# A helical minibinder against succinate dehydrogenase

The starting design is a 69-residue minibinder with three helices. Its target is succinate dehydrogenase, of which the sequence shown may represent a single domain.

Target sequence: MRALALLGVVGMALAGCMQDIGAQGDVLARTAAKGVVNNVVAAKLPGVDATPVTDCIIDNASGAEILTIAEAAVVGVDDATSELIVDILARPETARCAASGMLGVSL

Starting binder: SEEAKEEAKEFKKFLELLFEIAPKKAIEIAKEMLEVAKENEGSENPELAKAMTEAAEEFIKEMEEELAA

Modelled complex:
């Protein structure tokens, strides 16, 4: 019985470390994902400043979606990555955020 | 007005990129962005809002006609 209690304590400590790593990973992943989205736009539309749109996409993406986009920075952007970016932008809140950013107005 | 014209041109190019990726969603995005532009034609940057409204309306019309064919 005492051995089971010790194993439970160790398990809780590992979960706590994962929460801290997750938060740091989220910041890193969002930075990488912004780079991916900006690179996709720049490769297709040289001279177009998509920064307002990029910020809105990343701000409205889930953590899992951010990780998926950030992975493309390492393995390369494919059609699935591009479609995910468009899926996020197609959400009414994201599209409105992006349009407001392009107009220079506050939401 | 040249600034507004250039930004509207960039906006239309952006919508065209979205259409290449996901045609139906690009139209949905354009419609939502059109509504924001219309709401702001009398606001902080009316020249840009009007130019974006016109670009979005033209894009949606052209792309819906292409899909209907």
């Amino acid at each position: 019985m005492r051995a089971l209690a010790l194993l439970g304590v160790v398990g809780m400590a590992l979960a706590g470390c994962m929460q801290d790593i997750g938060a740091q990973g989220d910041v890193l992943a969002r930075t990488a994902a912004k780079g991916v989205v900006n690179n996709v736009v720049a490769a297709k539309l040289p001279g177009v400043d998509a920064t307002p749109v990029t910020d809105c996409i990343i701000d409205n993406a889930s953590g899992a979606e951010i990780l998926t986009i950030a992975e493309a920075a390492v393995v390369g952007v494919d059609d699935a990555t591009s479609e995910l970016i468009v899926d996020i932008l197609a959400r009414p809140e994201t599209a409105r955020c992006a349009a407001s950013g392009m107009l220079g107005v506050s939401l | 007005s040249e600034e507004a014209k250039e930004e509207a041109k960039e906006f239309k190019k952006f919508l065209e990129l979205l259409f290449e990726i996901a045609p139906k969603k690009a139209i949905e995005i354009a419609k939502e962005m059109l509504e924001v532009a219309k709401e702001n034609e009398g606001s902080e940057n009316p020249e840009l809002a009007k130019a974006m409204t016109e670009a979005a309306e033209e894009f949606i019309k052209e792309m819906e006609e292409e899909l209907a064919a």

Every structure here is computed, and every verdict on binding comes from a prediction of the interface, not a measurement.

On binder helix 1, F14 rests against a hydrophobic patch formed by target L45, V53, L89 and M102. Helix 2 forms salt bridges from K25 to target D87, and from E32 and E39 to target R96. Helix 3 brings L48 and M52 against target L103. This design is the current lead at the outset, and each trial is built on and compared with the lead of that moment. Residues belong to the binder unless marked as the target's.

## Trial 1: F11V+K25T+I29N

F11 touches target M102, K25 pairs with target D87, and I29 lies against target L89 and A90. The predicted change in binding is a decrease. The binder shifts, V11 loses its contact, and T25 keeps no salt bridge. N29 hydrogen-bonds to the backbone of target L89, apparently too little compensation.

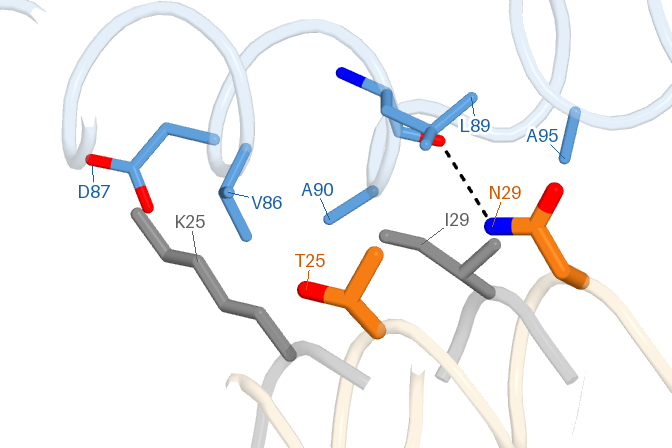
K25T+I29N, with old side chains gray, new ones orange, and target residues, including D87, L89 and A90, blue. Each close-up shows one of several predicted models, with close polar atoms joined by dashes; only those that persist from model to model count as bonds in the text.

## Trial 2: E10R+F11L+E32D

E10 meets target V48, F11 meets target M102, and E32 pairs with target R96. With these replacements, modelled binding is weakened. R10 gains a hydrogen bond to the backbone of target G47, and L11 keeps its partner. D32 loses the salt bridge, probably because aspartate is one methylene shorter.

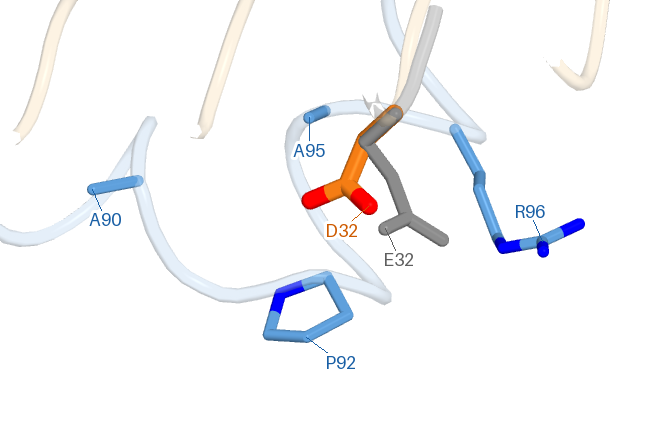
E32D beside target P92, A95 and R96.

## Trial 3: K13A+N45K+P46A+F59T

K13 grazes target L45 and N45 grazes target L103, while P46 and F59 make no lasting contact. This variant shows a gain in predicted affinity and becomes the current lead. A13 settles against target L45, and K45 reaches target G104 and V105. Both contacts may help, as may removing proline from helix 3, but their effects cannot be separated.

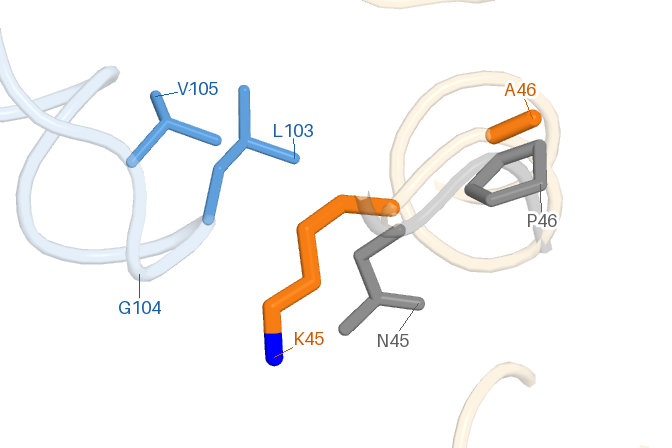
N45K+P46A near target L103, G104 and V105.

## Trial 4: F14A+K25L+L48I

F14 covers target L45, V53 and L89, K25 pairs with target D87, and L48 touches target L103. If these replacements are made, binding is expected to weaken greatly. No reliable placement of the binder emerges. Removing a large hydrophobic anchor and a charge pair together is a plausible cause.

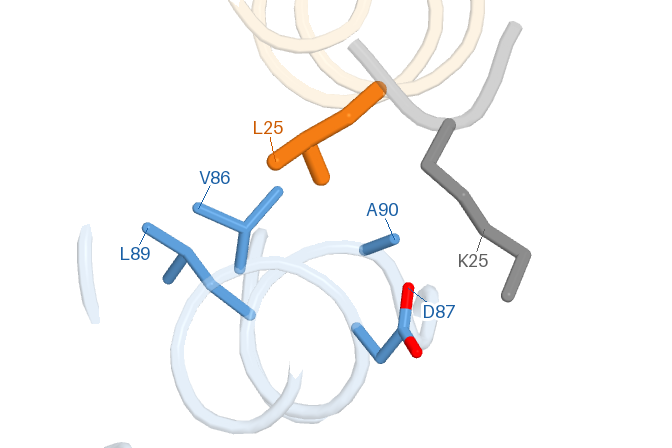
K25L with target V86, D87, L89 and A90.

## Trial 5: F11Y+I21L+E39L+N40W

F11 contacts target M102, and I21 spans target S82, E83 and V86. E39 pairs with target R96, and N40 meets target L103 and V105. So edited, the binder is predicted to bind far less strongly. Y11 and W40 keep their partners, but L21 retains only target V86 and L39 disengages. Altered branching at 21 and the lost charge may both contribute.

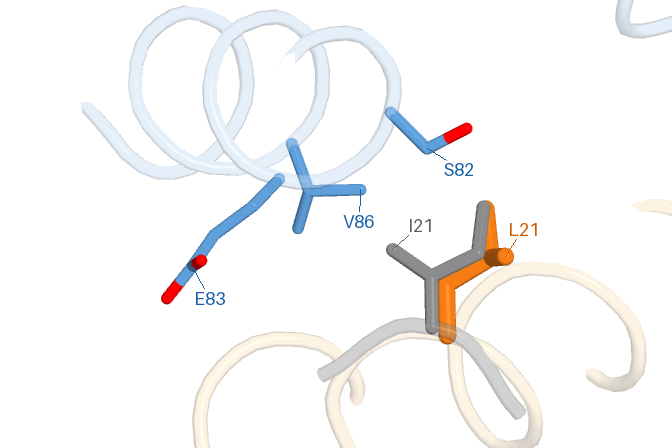
I21L beside target S82, E83 and V86.

## Trial 6: A22I+E28M+E39Q+K45M

A22 touches target V86, E28 skims target A90, E39 pairs with target R96, and K45 meets target G104 and V105. The set pushes predicted binding downward. I22 adds target E83, but M28 and Q39 hold nothing steadily and M45 makes only glancing contact. These losses seem to outweigh the addition.

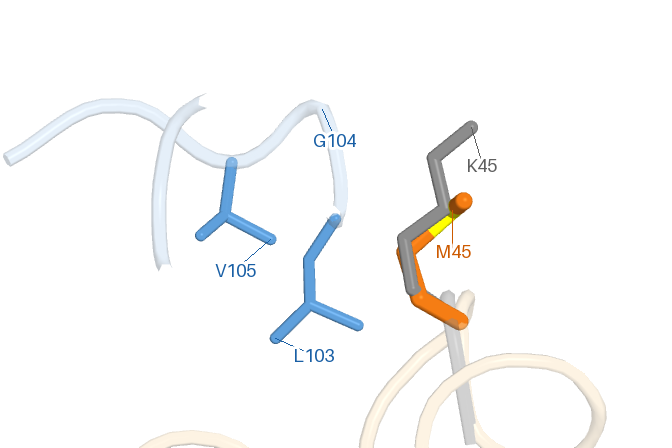
K45M near target L103, G104 and V105.

## Trial 7: L17N+I21H+K45L

L17 lies on target K44 and L45, I21 on target S82, E83 and V86, and K45 on target G104 and V105. The computed effect is a decrease in binding. H21 moves to target K44, and both F14 and L18 lose target L89. More polar side chains probably disturb the seating of helix 1.

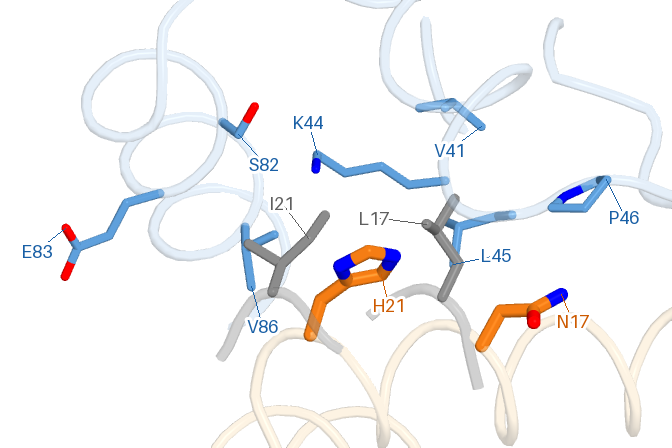
L17N+I21H with target K44, L45, P46 and V86.

## Trial 8: F11T+F14V+I29F+E39Y

F11 meets target M102, F14 fills the hydrophobic patch, I29 touches target L89 and A90, and E39 pairs with target R96. These replacements leave predicted binding essentially unchanged, and the current lead stays. T11 and V14 only brush the target and Y39 disengages, but F29 extends to target A95 and A98, and M33 gains target M102. Added packing from helix 2 may offset what helix 1 gives up.

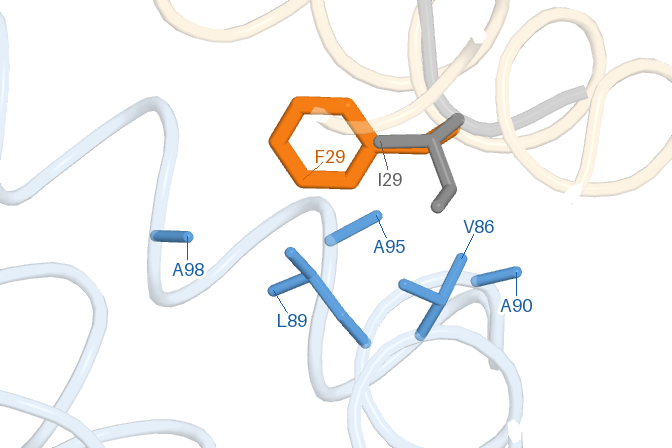
I29F beside target L89, A90, A95 and A98.

## Trial 9: F14Y+E39H+A49S

F14 occupies the hydrophobic patch, E39 pairs with target R96, and A49 grazes target L103. The variant shows a loss in computed affinity. Y14 adds target V41, while H39 forms no salt bridge. Placing a hydroxyl among nonpolar side chains may cost more than the extra contact returns.

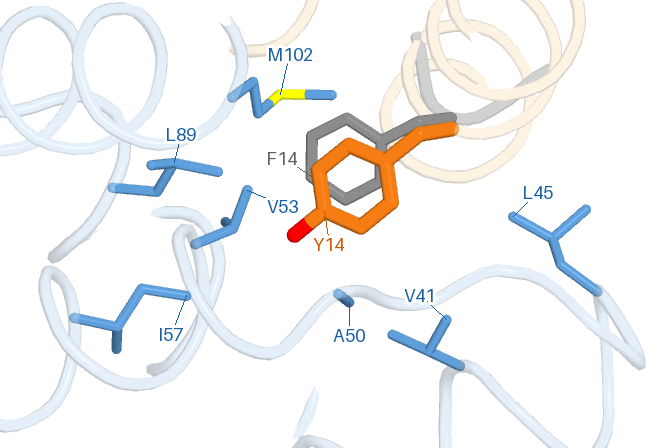
F14Y among target V41, L45, V53 and L89.

## Trial 10: E10V+F11W+A13V+N40W

E10, F11 and A13 touch target V48, M102 and L45 respectively, and N40 meets target L103 and V105. With this set, binding is expected to weaken sharply. W11 adds target A99, but V10, V13 and W40 all lose the former partners. Two bulky tryptophans may hinder a close fit.

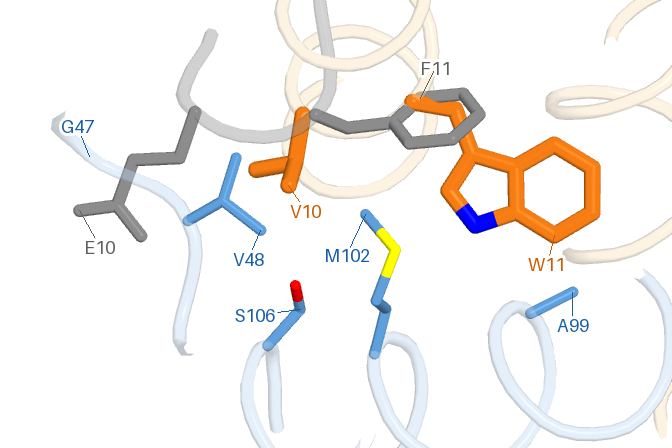
E10V+F11W near target V48, A99 and M102.

## Trial 11: K25M+E28V+M33F+A49M

K25 pairs with target D87, M33 rests on target A98 and A99, and E28 and A49 skim the surface. The edited binder is predicted to bind much less strongly. Its position is too uncertain to assign contacts, so the lost charge and crowding by F33 are only possible explanations.

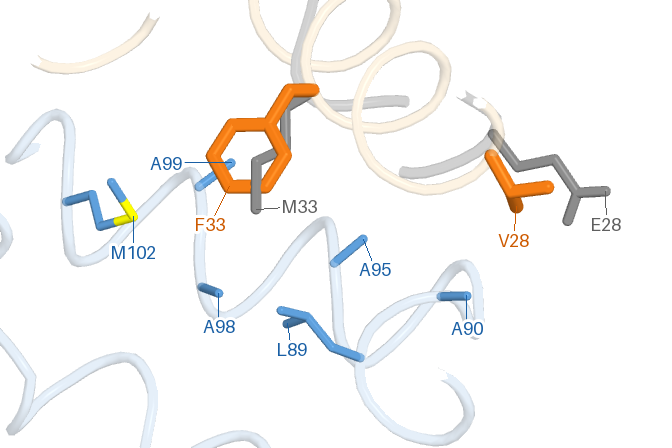
E28V+M33F with target A90, A98 and A99.

## Trial 12: L18V+A22K+E54K+K61E

L18 touches target L89 and A22 touches target V86, while E54 and K61 have no stable target partners. Predicted binding hardly moves, and the replacements are not kept. V18 switches to target V86. K22 forms a salt bridge with target D87 as K25 loses its own, which suggests an even exchange.

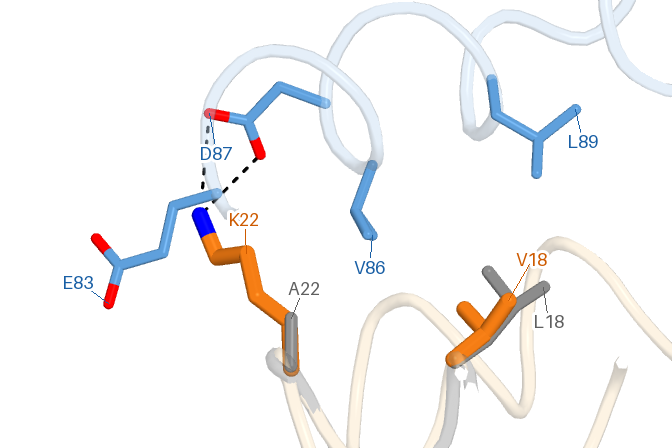
L18V+A22K beside target E83, V86, D87 and L89.

## Trial 13: E10R+L18V+E32R

E10 contacts target V48, L18 contacts target L89, and E32 pairs with target R96. The prediction is a decrease in binding. R10 keeps its contact and V18 again moves to target V86. R32 loses the salt bridge and puts a positive charge near target R96, a likely source of repulsion.

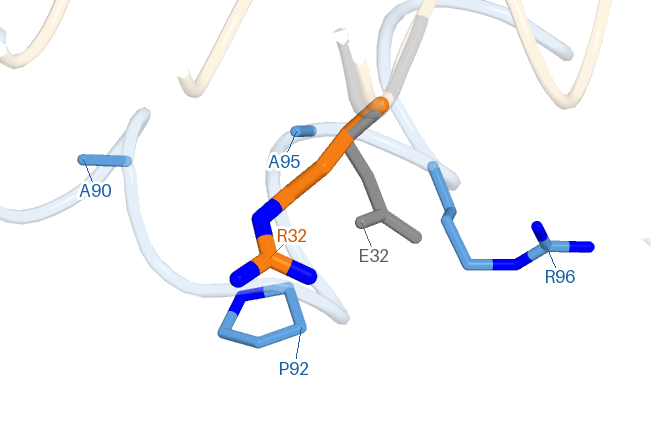
E32R near target P92, A95 and R96.

## Trial 14: F14W+A22Y+K25R

F14 sits in the hydrophobic patch, A22 meets target V86, and K25 pairs with target D87. When all three are enlarged, modelled binding is greatly weakened. W14 and Y22 gain neighbours and R25 keeps the salt bridge, but E10 loses target V48 and I21 loses target S82 and E83. The larger rings appear to displace existing contacts.

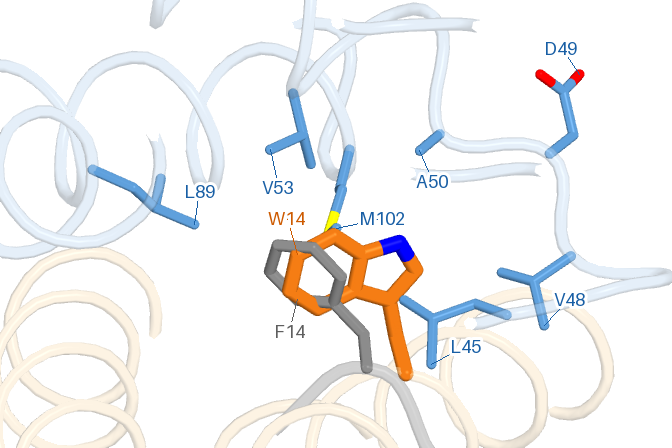
F14W among target L45, V48, V53 and L89.

## Trial 15: E10N+T59F+I60A

E10 touches target V48, whereas T59 and I60 make no persistent target contact. This variant loses predicted affinity. N10 keeps its partner, and K45 slips off target G104. The contacts do not explain the result, though altered packing within the binder might.

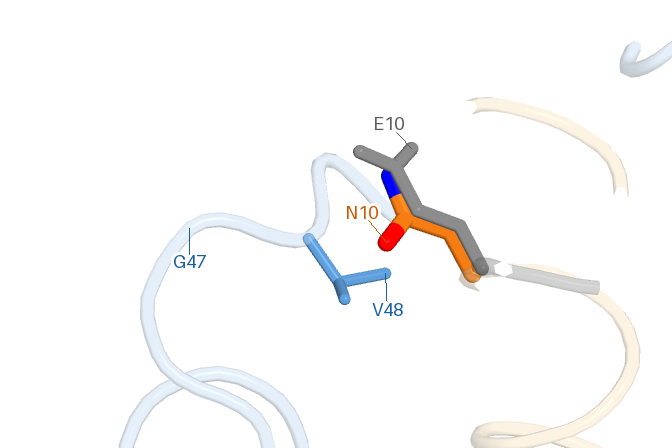
E10N beside target G47 and V48.

## Trial 16: K25Y+E32Y+E39L

K25 pairs with target D87, and E32 and E39 with target R96. If these charges are replaced, binding is expected to fall steeply. Y25 hydrogen-bonds to target D87 and Y32 still lies on target P92 and A95, but the salt bridges are gone. Neutral contacts seem a poor substitute.

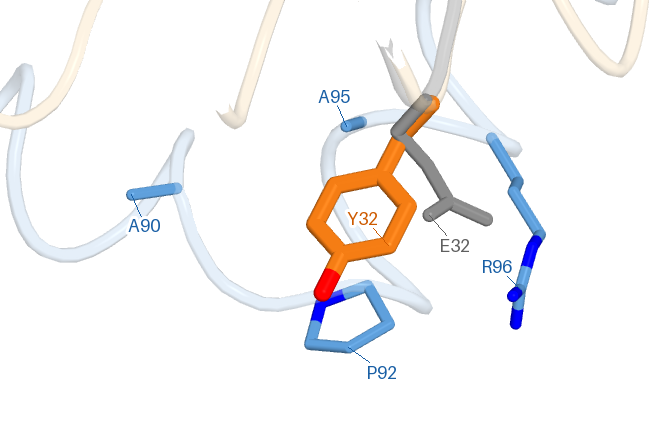
E32Y with target P92, A95 and R96.

## Trial 17: E10Y+F14L+I21Q

E10 meets target V48, F14 covers the hydrophobic patch, and I21 spans target S82, E83 and V86. This binder is predicted to hold the target far less strongly. Y10 adds target L45 and M102, but L14 keeps only target L45 and Q21 only target V86. Thinner packing at these two positions is the likely cost.

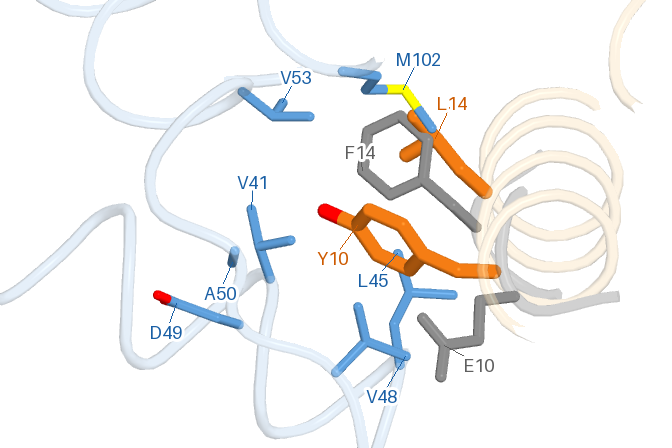
E10Y+F14L near target L45, V48, V53 and M102.

## Trial 18: K25Y+E39Q+K45W

K25 and E39 pair with target D87 and R96 respectively, and K45 meets target G104 and V105. The set drives predicted binding sharply downward. The binder shifts, with Y25 at target P92 and W45 hydrogen-bonded to the backbone of target L107. L18 and I21 shed contacts, perhaps because the lost charge pairs help align the helices on the target.

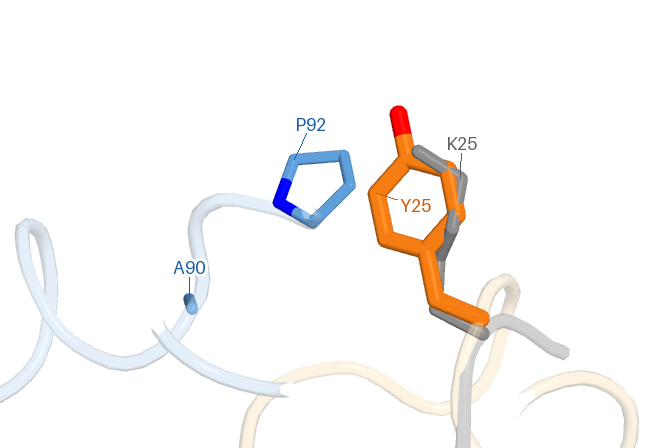
K25Y near target A90 and P92, with the old binder superimposed on the new pose.

## Trial 19: E6Q+A22K+S43G

A22 touches target V86, while E6 and S43 have no regular target contact. The computed change in binding is an increase, making this the current lead. K22 lies along target E83, V86 and D87 and forms a salt bridge with the last. Unlike in trial 12, K25 keeps its bridge too. The doubled pairing may explain the gain, although Q6 and G43 could contribute indirectly.

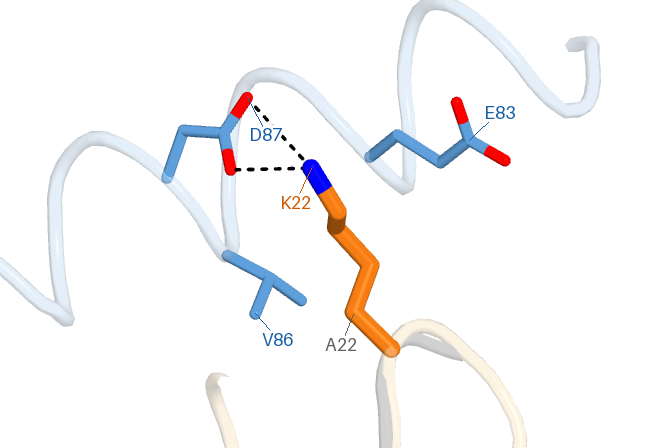
A22K beside target E83, V86 and D87.

## The resulting design

The best design carries K13A+N45K+P46A+F59T from trial 3 and E6Q+A22K+S43G from trial 19. Its interface is modelled with confidence, and its predicted binding is far better than that of the starting design.

Final binder: SEEAKQEAKEFKAFLELLFEIKPKKAIEIAKEMLEVAKENEGGEKAELAKAMTEAAEETIKEMEEELAA

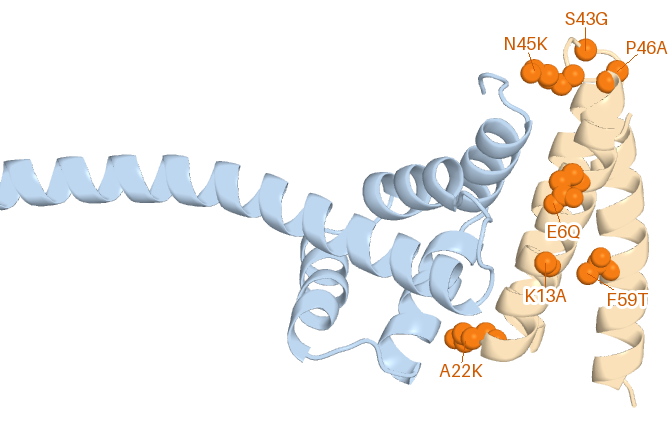
The final complex, with the target pale blue, the binder pale orange, and side chains that differ from the start as orange spheres.

## What this target wants from a binder

Because replacements come in groups, preferences at single positions are inferences. The predictions favor a hydrophobic face on helix 1, with phenylalanine at 14 against target L45, V53 and L89, leucines at 17 and 18, and isoleucine at 21. A smaller residue at 14 is tolerated only in a variant that also carries F29. F11, I29, M33, V36, L48 and M52 extend the nonpolar surface.

Around it, the predictions favor complementary charges: lysines at 22 and 25 for target D87, and glutamate at 32 for target R96. E39 seems less important, since its salt bridge is absent from the final interface. At the edges, alanine at 13 and lysine at 45 accompany better predicted binding.

The predictions disfavor variants that replace K25 or I21, that shorten, neutralize or reverse the charge of E32, or that put tryptophan at 11, 14, 40 or 45. Extra bulk seldom appears to help when it displaces contacts already in place.